Target: YlxR domain-containing protein from unclassified Chloroflexota (possibly one domain of it), sequence MKHIPQRTCIACREVKPKRQLIRVVYSSATRIAEVDRSGRKPGRGAYLCSASSCWGKRLSKNRLEHVLRGRIGNENWADIVRSGAELTANVEERSLEVGDLE
Starting binder, a nanobody numbered sequentially along the chain shown: EVQLQASGGGFVQPGGSLRLSCAASGAISNILLYGWFRQAPGKEREFVSAIEGSPSGKHYYADSVKGRFTISRDNSKNTVYLQMNSLRAEDTATYYCAWIKGTSSGTVDYYWGQGTQVTVSS

This is the structural model for those sequences.
């Protein structure tokens, strides 16, 4: 019998199936945090919903550093924020369409 | 509220060039990233290019546009540009600018502009 693993979103703290969350992985070897779209990259992981609020107002750099147990430099943070904007854009299609019309 | 306006889209033949502009209606402090994204019909929105707001000003490009597109910024005009050269049919999309502001609490706010249509067709 296969178990569907669940994880907690570090931003909104809701528990969801792991496959519905976006993993951010921290590698102690490179000291870099990055979005892990495969789910298989080695390192300590943090999980986030694809909602824009979970990559915006509910997530701080300090919160992510705490969960990953690693420091995230300013350029690394900017890259994570860029990835979040890309990943959440399609979930926010209704909001974007309204912005386009207004 | 500060608003972003994207402009400069149009029709162009393959191999042609366009320059997109994204202008803010007022000053916004603490911008972490100035970015461009695009979305073709029936496809997911994808990242195109970004400039960090930090003094380093590091530039990022999606692999599909490296060497063809150039992002730049004019602080005196509160404007970010995307120079698109050697355009291909697959660059056809609605292009959106997004500026990502850092807050005092260490989170981020997103400012999105309306899209501007780019169509590359012979």
């Amino acid at each position: 019998m296969k178990h569907i693993p669940q994880r907690t979103c570090i931003a909104c703290r809701e528990v969801k199936p792991k496959r519905q969350l976006i993993r951010v992985v921290y590698s102690s070897a490179t000291r870099i945090a990055e979005v892990d779209r495969s789910g298989r990259k080695p390192g300590r992981g943090a999980y986030l919903c694809s909602a824009s609020s979970c990559w915006g107002k509910r997530l701080s750099k300090n919160r992510l550093e705490h969960v990953l147990r690693g420091r995230i430099g300013n350029e690394n943070w900017a890259d994570i924020v860029r990835s979040g904007a890309e990943l959440t854009a399609n979930v926010e299609e209704r909001s974007l369409e309204v912005g386009d019309l207004e | 509220e500060v608003q972003l306006q994207a402009s400069g889209g149009g029709f162009v033949q393959p191999g042609g060039s366009l320059r997109l502009s994204c202008a803010a209606s007022g000053a916004i402090s603490n911008i972490l990233l100035y970015g461009w994204f695009r979305q073709a019909p029936g496809k997911e929105r994808e990242f195109v290019s970004a400039i960090e707001g930090s003094p380093s000003g590091k530039h990022y490009y999606a692999d599909s546009v490296k060497g063809r597109f150039t992002i730049s910024r004019d602080n005196s005009k509160n404007t970010v540009y995307l120079q698109m050269n050697s355009l291909r049919a697959e660059d056809t999309a609605t292009y959106y600018c997004a500026w990502i502001k850092g807050t005092s609490s260490g989170t981020v706010d997103y400012y999105w502009g309306q899209g501007t249509q780019v169509t590359v067709s012979s």

All the structures here, and all the effects on binding, are computed, and no experiment has tested them.

The first design is I100Q + G106I, both in CDR3. In the starting binder, Ile100 packs against the target's Val81, and Gly106 shares a backbone-to-backbone hydrogen bond with the target's Lys61. The pair ranks far worse, so the start remains the working design. The model finds no trustworthy placement for this variant, so there are no new contacts to read. One plausible factor is that glutamine puts a polar group where an oily side chain had met valine.

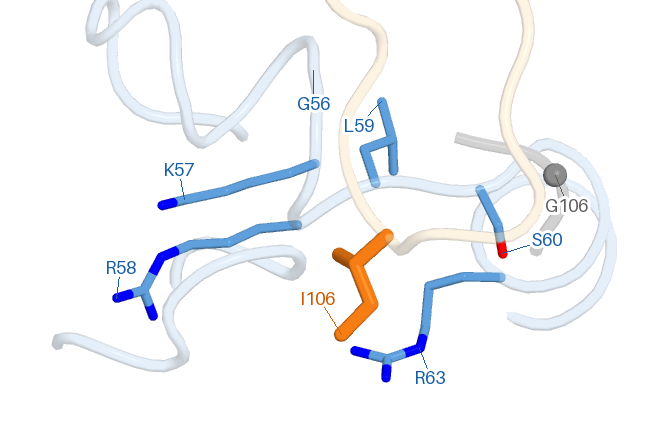
G106I laid onto the earlier design's pose, near the target's Gly56 to Ser60 and Arg63, with the old side chain gray, the new one orange and the target's residues blue. Dashes in these pictures mark polar contacts in a single prediction; some don't hold up in repeat predictions, and the text doesn't count them.

Next comes L32A + K58R + T107I. Leu32 in CDR1 only grazes the target's Trp77 and Val81, Lys58 in CDR2 lies at the edge of Glu75, and Thr107 in CDR3 rests on Lys57, Leu59 and Ser60. This design is predicted to bind far worse and is dropped. Again the predicted pose is too uncertain to interpret. K58R keeps the positive charge, so charge at that position is unlikely to be the problem, but the three swaps can't be separated.

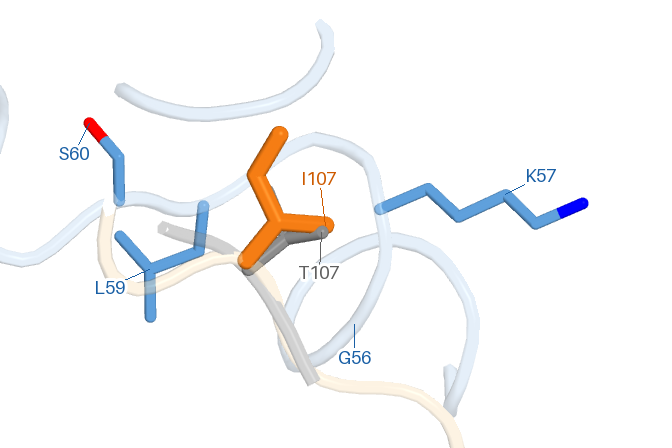
T107I beside the target's Gly56, Lys57, Leu59 and Ser60.

I31P + E52Q changes CDR1 and CDR2. Ile31 has no lasting contact with the target. Glu52 packs on the target's Ala78 but also sits close to Glu75, another negative charge. Together the swaps bring a large predicted gain, and both carry forward into the working design. Gln52 now hydrogen-bonds to the backbone of Glu75 and to Asp79, and packs on Glu75 and Ala78. Nearby, Lys58 forms a salt bridge with Asp79 and Leu32 packs on Trp77, while Gln39 loses its hydrogen bond to Glu93. Removing a negative charge from an acidic patch probably helps; Pro31 makes no contact that would show its share.

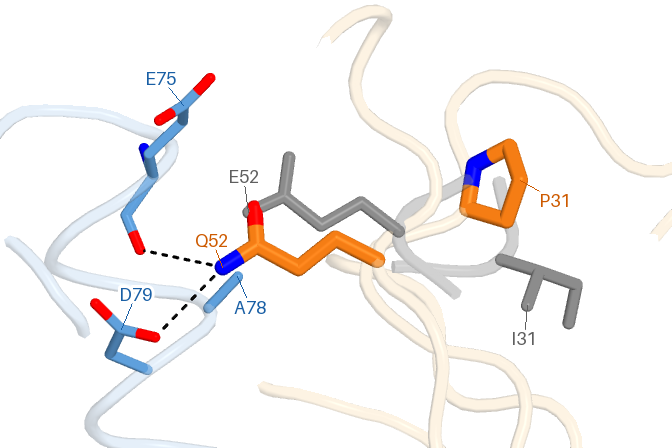
E52Q and I31P, with the target's Glu75, Ala78 and Asp79.

The following design, L33D + Q52F, touches two central positions. Leu33 packs on the target's Val81 and Arg82, and Gln52 makes the contacts just described. It ranks far worse, and the working design stands. No dependable pose comes out of the model. Phe52 can't make the side-chain hydrogen bonds that glutamine made, and Asp33 swaps an oily group for a charged one, so either could plausibly hurt.

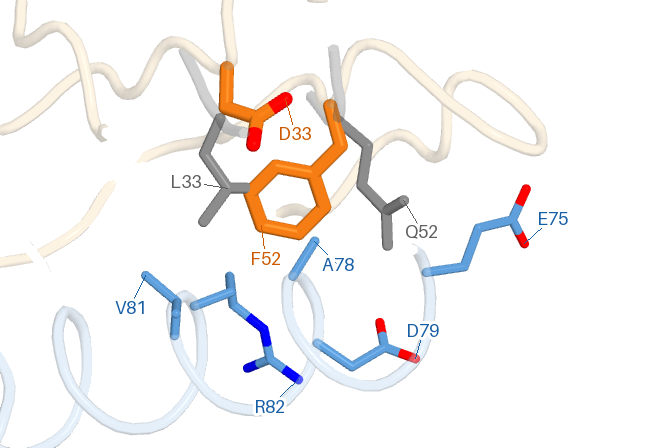
L33D and Q52F laid onto the earlier design's pose, with the target's Glu75, Ala78, Asp79, Val81 and Arg82.

P31I + Q52D + P55S puts isoleucine back at 31 and an acid back at 52. Neither Pro31 nor Pro55 steadily touches the target, whereas Gln52 bonds to Glu75 and Asp79. Binding is predicted to diminish sharply, and none of the three is kept. Ile31 and Ser55 remain without contacts, while Asp52 loses glutamine's hydrogen bonds and packing and is left near the like-charged Glu75. That repulsion is the likeliest reason, though the other two swaps may contribute.

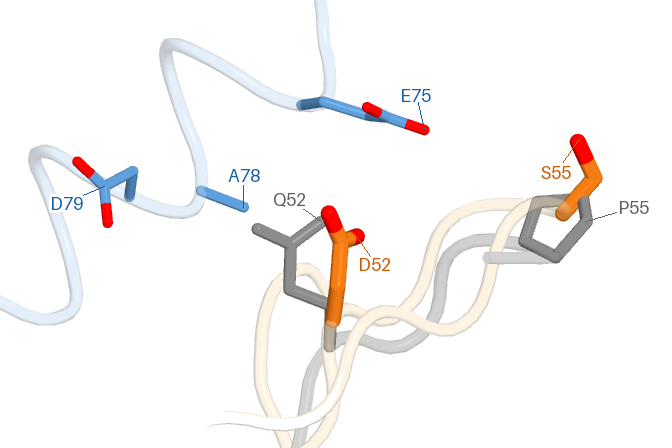
Q52D and P55S, with the target's Glu75, Ala78 and Asp79.

G102D + Y110F moves to CDR3. Gly102 has no steady contact, and Tyr110 packs on the target's Ala85. This design ranks better, and both swaps join the working design. Asp102 gains a hydrogen bond to the target's Trp77, while Phe110 stays packed on Ala85. Leu32 now also reaches Ala78 and Val81, and Ser54 hydrogen-bonds to Glu75; in exchange, Phe37 lets go of Ala85 and Ile100 of Val81. The new bond to Trp77 may account for part of the gain, but the swaps were made together.

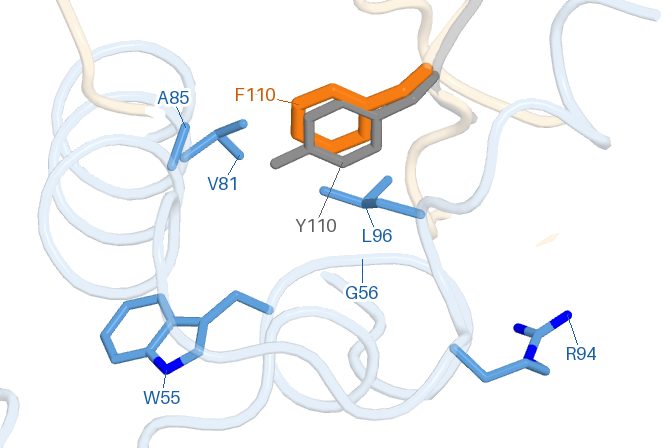
Y110F, with the target's Trp55, Gly56, Val81, Ala85, Arg94 and Leu96.

L33I + V108N alters two oily residues. Leu33 packs on the target's Ala78, Val81 and Arg82, and Val108 on Gly56, Trp77 and Val81. The result is a predicted loss, so both are left behind. Ile33 no longer packs on Val81. Asn108 hydrogen-bonds to the backbone of Trp55, and its own backbone pairs with Gly56 and Lys57, but it gives up Trp77. Ser54 loses its contacts with Glu75, and Gln52 stops packing there. Extra hydrogen bonds apparently don't repay the lost packing.

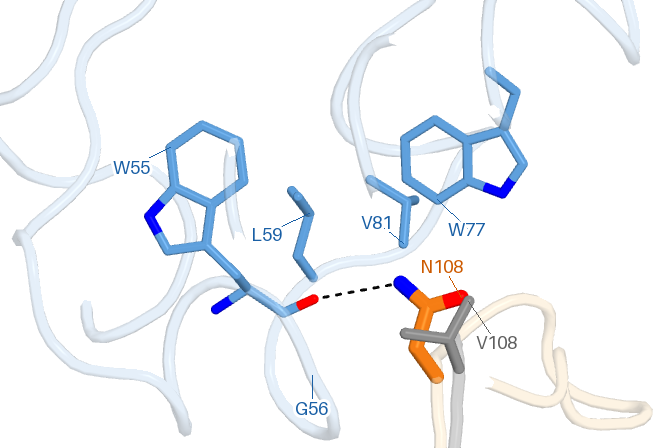
V108N, with the target's Trp55, Gly56, Leu59, Trp77 and Val81.

L32F + L33I + F110W keeps all three positions oily. Leu32 packs on the target's Trp77, Ala78 and Val81, Leu33 on Ala78, Val81 and Arg82, and Phe110 on Ala85. The design is predicted to bind far worse, and the working design is unchanged. Ile33 and Trp110 keep their partners, but Phe32 loses Val81. Gln52 loses its packing on Glu75 and its bond to that residue's backbone, and Ser54 loses its hydrogen bond to Glu75. The bulkier rings may disturb the surroundings, though which swap matters most is unclear.

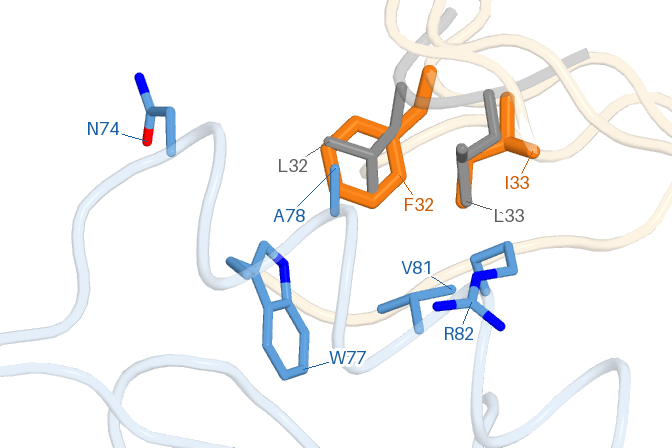
L32F and L33I, with the target's Asn74, Trp77, Ala78, Val81 and Arg82.

With S54N + T103S + S104E, only the first position touches the target: Ser54 packs on and hydrogen-bonds to Glu75. Thr103 and Ser104 have no steady contacts. The ranking is essentially level, and the swaps are not carried forward. Asn54 merely brushes Asn74 and Glu75, and Ser56 loses its hydrogen bond to Glu75, while Val108 gains a backbone-to-backbone bond with Gly56. The losses and the gain may roughly offset each other.

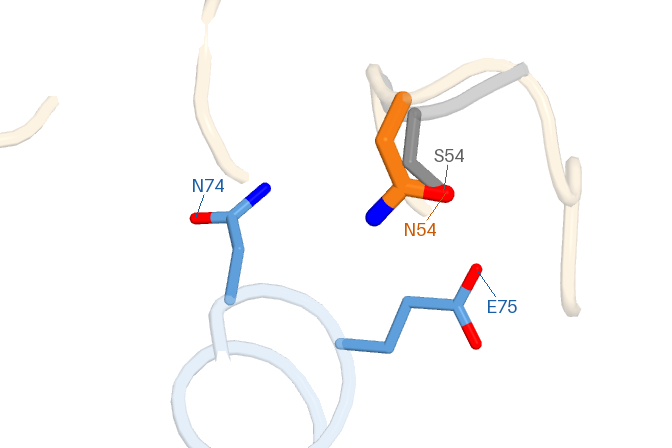
S54N, with the target's Asn74 and Glu75.

I28T + G53A + D102N combines two positions that don't touch the target with Asp102, which hydrogen-bonds to Trp77. This design is predicted to boost binding, and all three swaps enter the working design. Asn102 keeps the bond to Trp77 without the negative charge, Thr28 and Ala53 still touch nothing steadily, and Phe37 regains its packing on Ala85. The contacts change too little to say which swap drives the improvement.

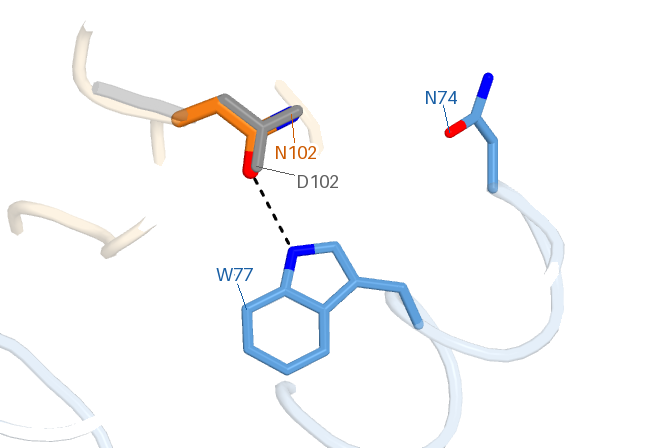
D102N, with the target's Asn74 and Trp77.

D109R + F110Y affects neighbors in CDR3. Asp109 only skims the target's Lys57, and Phe110 packs on Ala85. Predicted binding hardly moves, so the working design keeps Asp109 and Phe110. Arg109 has no steady contact, Tyr110 still packs on Ala85, and Val108 picks up a backbone-to-backbone bond with Gly56. Phenylalanine and tyrosine are both aromatic, which probably explains why either can cover Ala85.

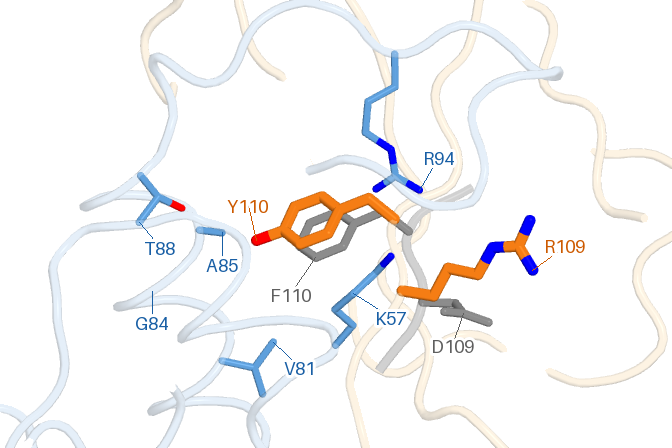
D109R and F110Y, with the target's Lys57, Val81, Gly84, Ala85, Thr88 and Arg94.

L33G + G106F removes one side chain and adds another. Leu33 packs on the target's Ala78, Val81 and Arg82; Gly106 pairs with Lys61 through its backbone. The design falls far down the ranking and is set aside. Its pose can't be trusted, so the fate of the Lys61 bond is unknown. Gly33 has no side chain to replace leucine's oily packing, which likely costs something.

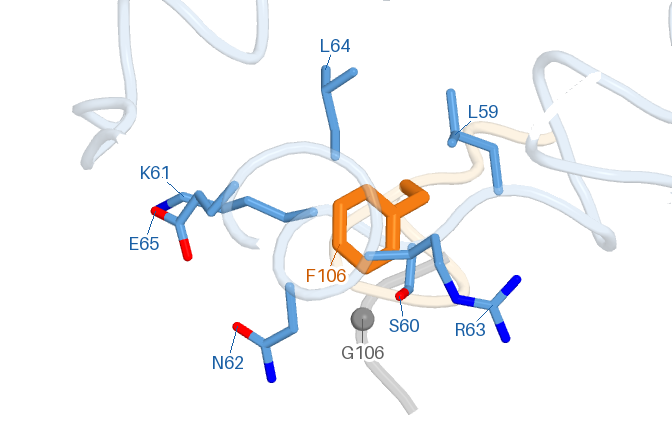
G106F laid onto the earlier design's pose, near the target's Leu59 to Glu65.

G106V + T107E stays in the same stretch. Gly106 holds the backbone bond to Lys61, and Thr107 packs on Lys57, Leu59 and Ser60. A large predicted loss follows, and neither swap is retained. Val106 packs on Lys61 but loses the backbone bond, and Glu107 only grazes Lys57 and Leu59. Val108 gains a backbone-to-backbone bond with Lys57. An acid near a lysine should suit on charge alone, so the lost contacts are the likelier explanation.

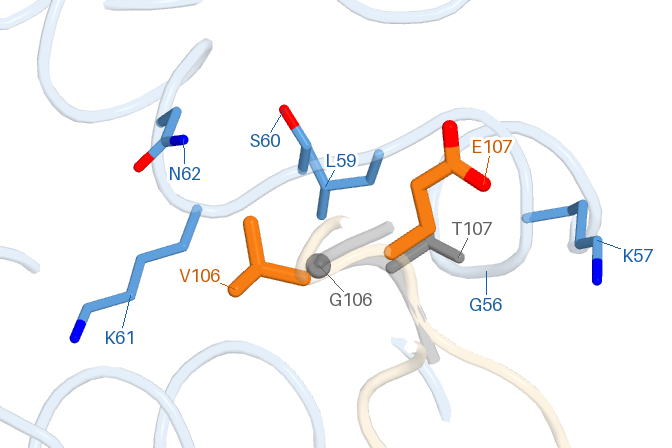
G106V and T107E, with the target's Gly56, Lys57 and Leu59 to Asn62.

L33V + G106E starts from those same Leu33 contacts and the Gly106 bond to Lys61. It performs about as well as the working design, which stays as it is. Val33 loses Val81 but keeps Ala78 and Arg82. Glu106 preserves the backbone bond, packs on Lys61 and hydrogen-bonds to Asn62. Leu32 loses Trp77 and Val81, while Ala50, Ile100 and Phe110 gain packing on Arg82, Val81 and Gly56 respectively. Glutamate's opposite charge to Lys61 may help offset the weaker packing.

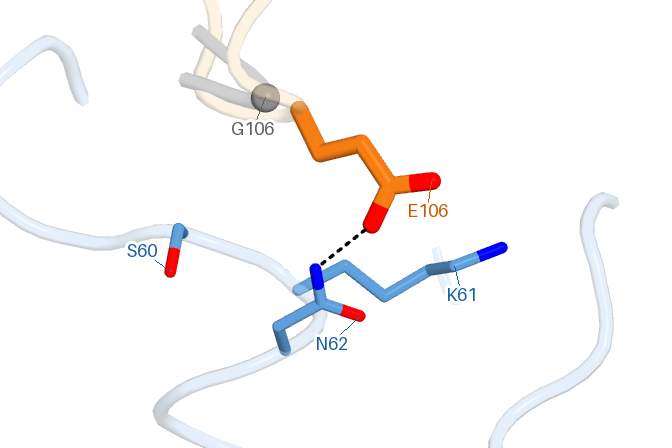
G106E, with the target's Ser60, Lys61 and Asn62.

A50D + S56K brings two charges into CDR2. Ala50 barely meets the target's Arg82, and Ser56 hydrogen-bonds to Glu75. The design ranks far worse and goes no further. Asp50 packs on Arg82 and Lys56 on Glu75, both opposite-charge pairings that look favorable on paper. Yet Leu33 loses Ala78, Phe47 loses Arg82 and Gln52 loses its packing on Glu75. That disruption may matter, but the contacts don't fully explain so large a drop.

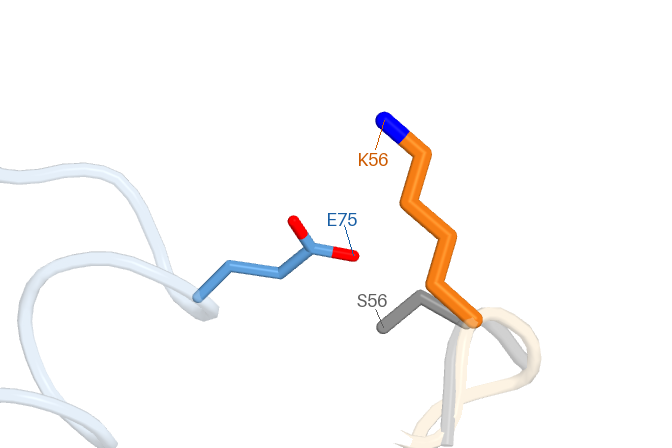
S56K, with the target's Glu75.

L32P + L33R + G106E replaces both CDR1 leucines, which together cover the target's Trp77, Ala78, Val81 and Arg82, and changes the glycine paired with Lys61. Binding is predicted to be far worse, so the leucines and the glycine stay. No reliable pose emerges. Because G106E sits in an earlier design that holds level, the CDR1 swaps are the likelier culprits; Arg33 would also place a positive charge near Arg82.

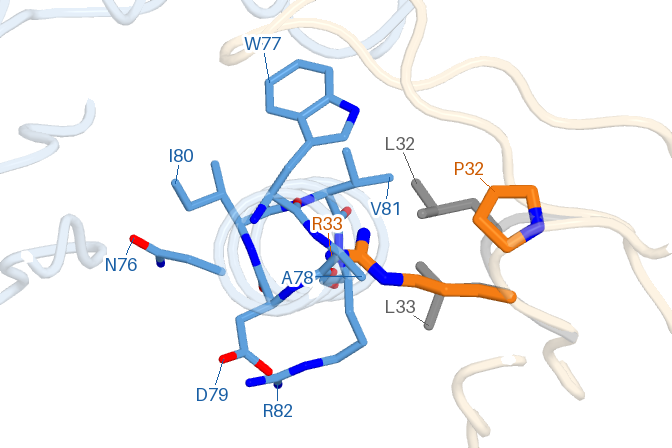
L32P and L33R laid onto the earlier design's pose, near the target's Asn76 to Arg82.

L32F + L33D + S54T covers the same leucine pair plus Ser54, which packs on and hydrogen-bonds to Glu75. This one also ranks far worse, leaving the working design intact. The model gives no interface worth interpreting. An aspartate in place of Leu33 probably suits the oily Ala78 and Val81 poorly, but the separate effects of Phe32 and Thr54 remain unknown.

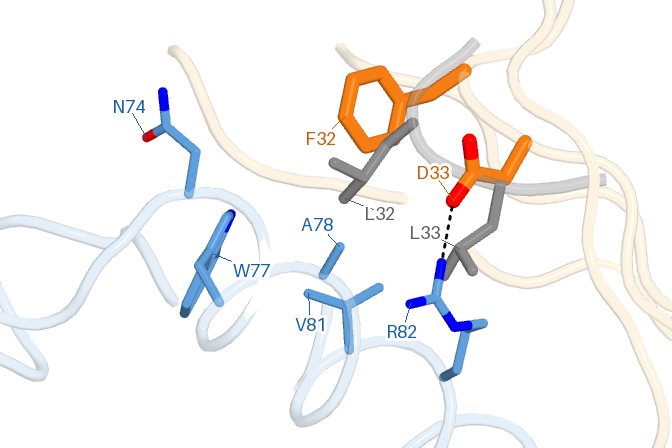
L32F and L33D, with the target's Asn74, Trp77, Ala78, Val81 and Arg82.

Q52L + K58G strips polar groups from CDR2. Gln52 hydrogen-bonds to Asp79 and the backbone of Glu75, and Lys58 forms a salt bridge with Asp79. The design is predicted to bind worse, and both original residues remain. Leu52 packs on Ala78 and Arg82 but makes no hydrogen bonds, and Gly58 touches nothing steadily. Leu33 also loses Ala78, Phe47 loses Arg82, and Tyr60 stops packing on Asp79. Losing polar and charged partners for the acidic residues is the probable cause.

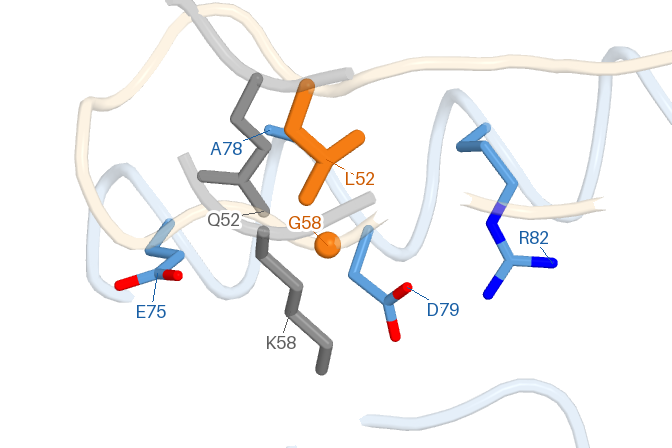
Q52L and K58G, with the target's Glu75, Ala78, Asp79 and Arg82.

The best design overall is the one carrying I28T, I31P, E52Q, G53A, G102N and Y110F relative to the start, and it ranks far better than that start: EVQLQASGGGFVQPGGSLRLSCAASGATSNPLLYGWFRQAPGKEREFVSAIQASPSGKHYYADSVKGRFTISRDNSKNTVYLQMNSLRAEDTATYYCAWIKNTSSGTVDFYWGQGTQVTVSS

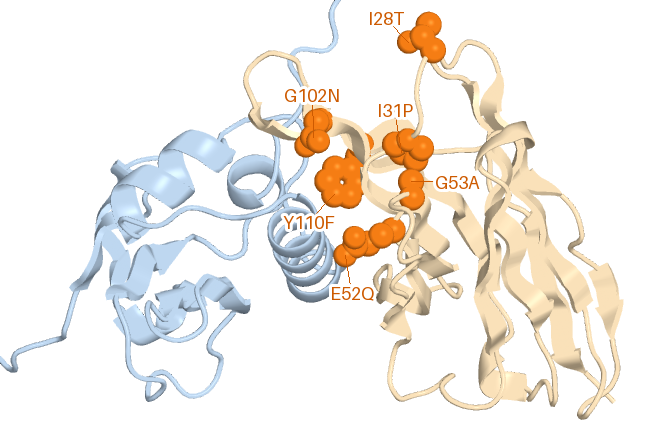
The whole final complex, with the target pale blue, the binder pale orange and the side chains that differ from the start shown as orange spheres.

For this target, the predictions favor an oily center with polar residues around it. Keep leucine at 32 and 33, against Trp77, Ala78, Val81 and Arg82. Every design that changes Leu32 ranks far worse, always with other swaps present. At 33, valine appears in a design that holds level, isoleucine only in worse ones, and glycine or a charged residue only in far worse ones.

Facing the acidic Glu75 and Asp79, the predictions favor glutamine at 52 and lysine at 58, with serines at 54 and 56 adding hydrogen bonds to Glu75. Avoid an acid at 52; purely oily replacements there also accompany losses. Ser54 seems less strict, since asparagine appears in a design that holds level.

In CDR3, asparagine at 102 suits Trp77, and phenylalanine or tyrosine at 110 suits Ala85. Gly106 is best left alone or changed to glutamate, which can keep the backbone bond to Lys61; its oily replacements appear only in far worse designs. Keep Thr107 on Lys57, Leu59 and Ser60, and Val108 on Gly56, Trp77 and Val81, bearing in mind that their replacements were never tried alone.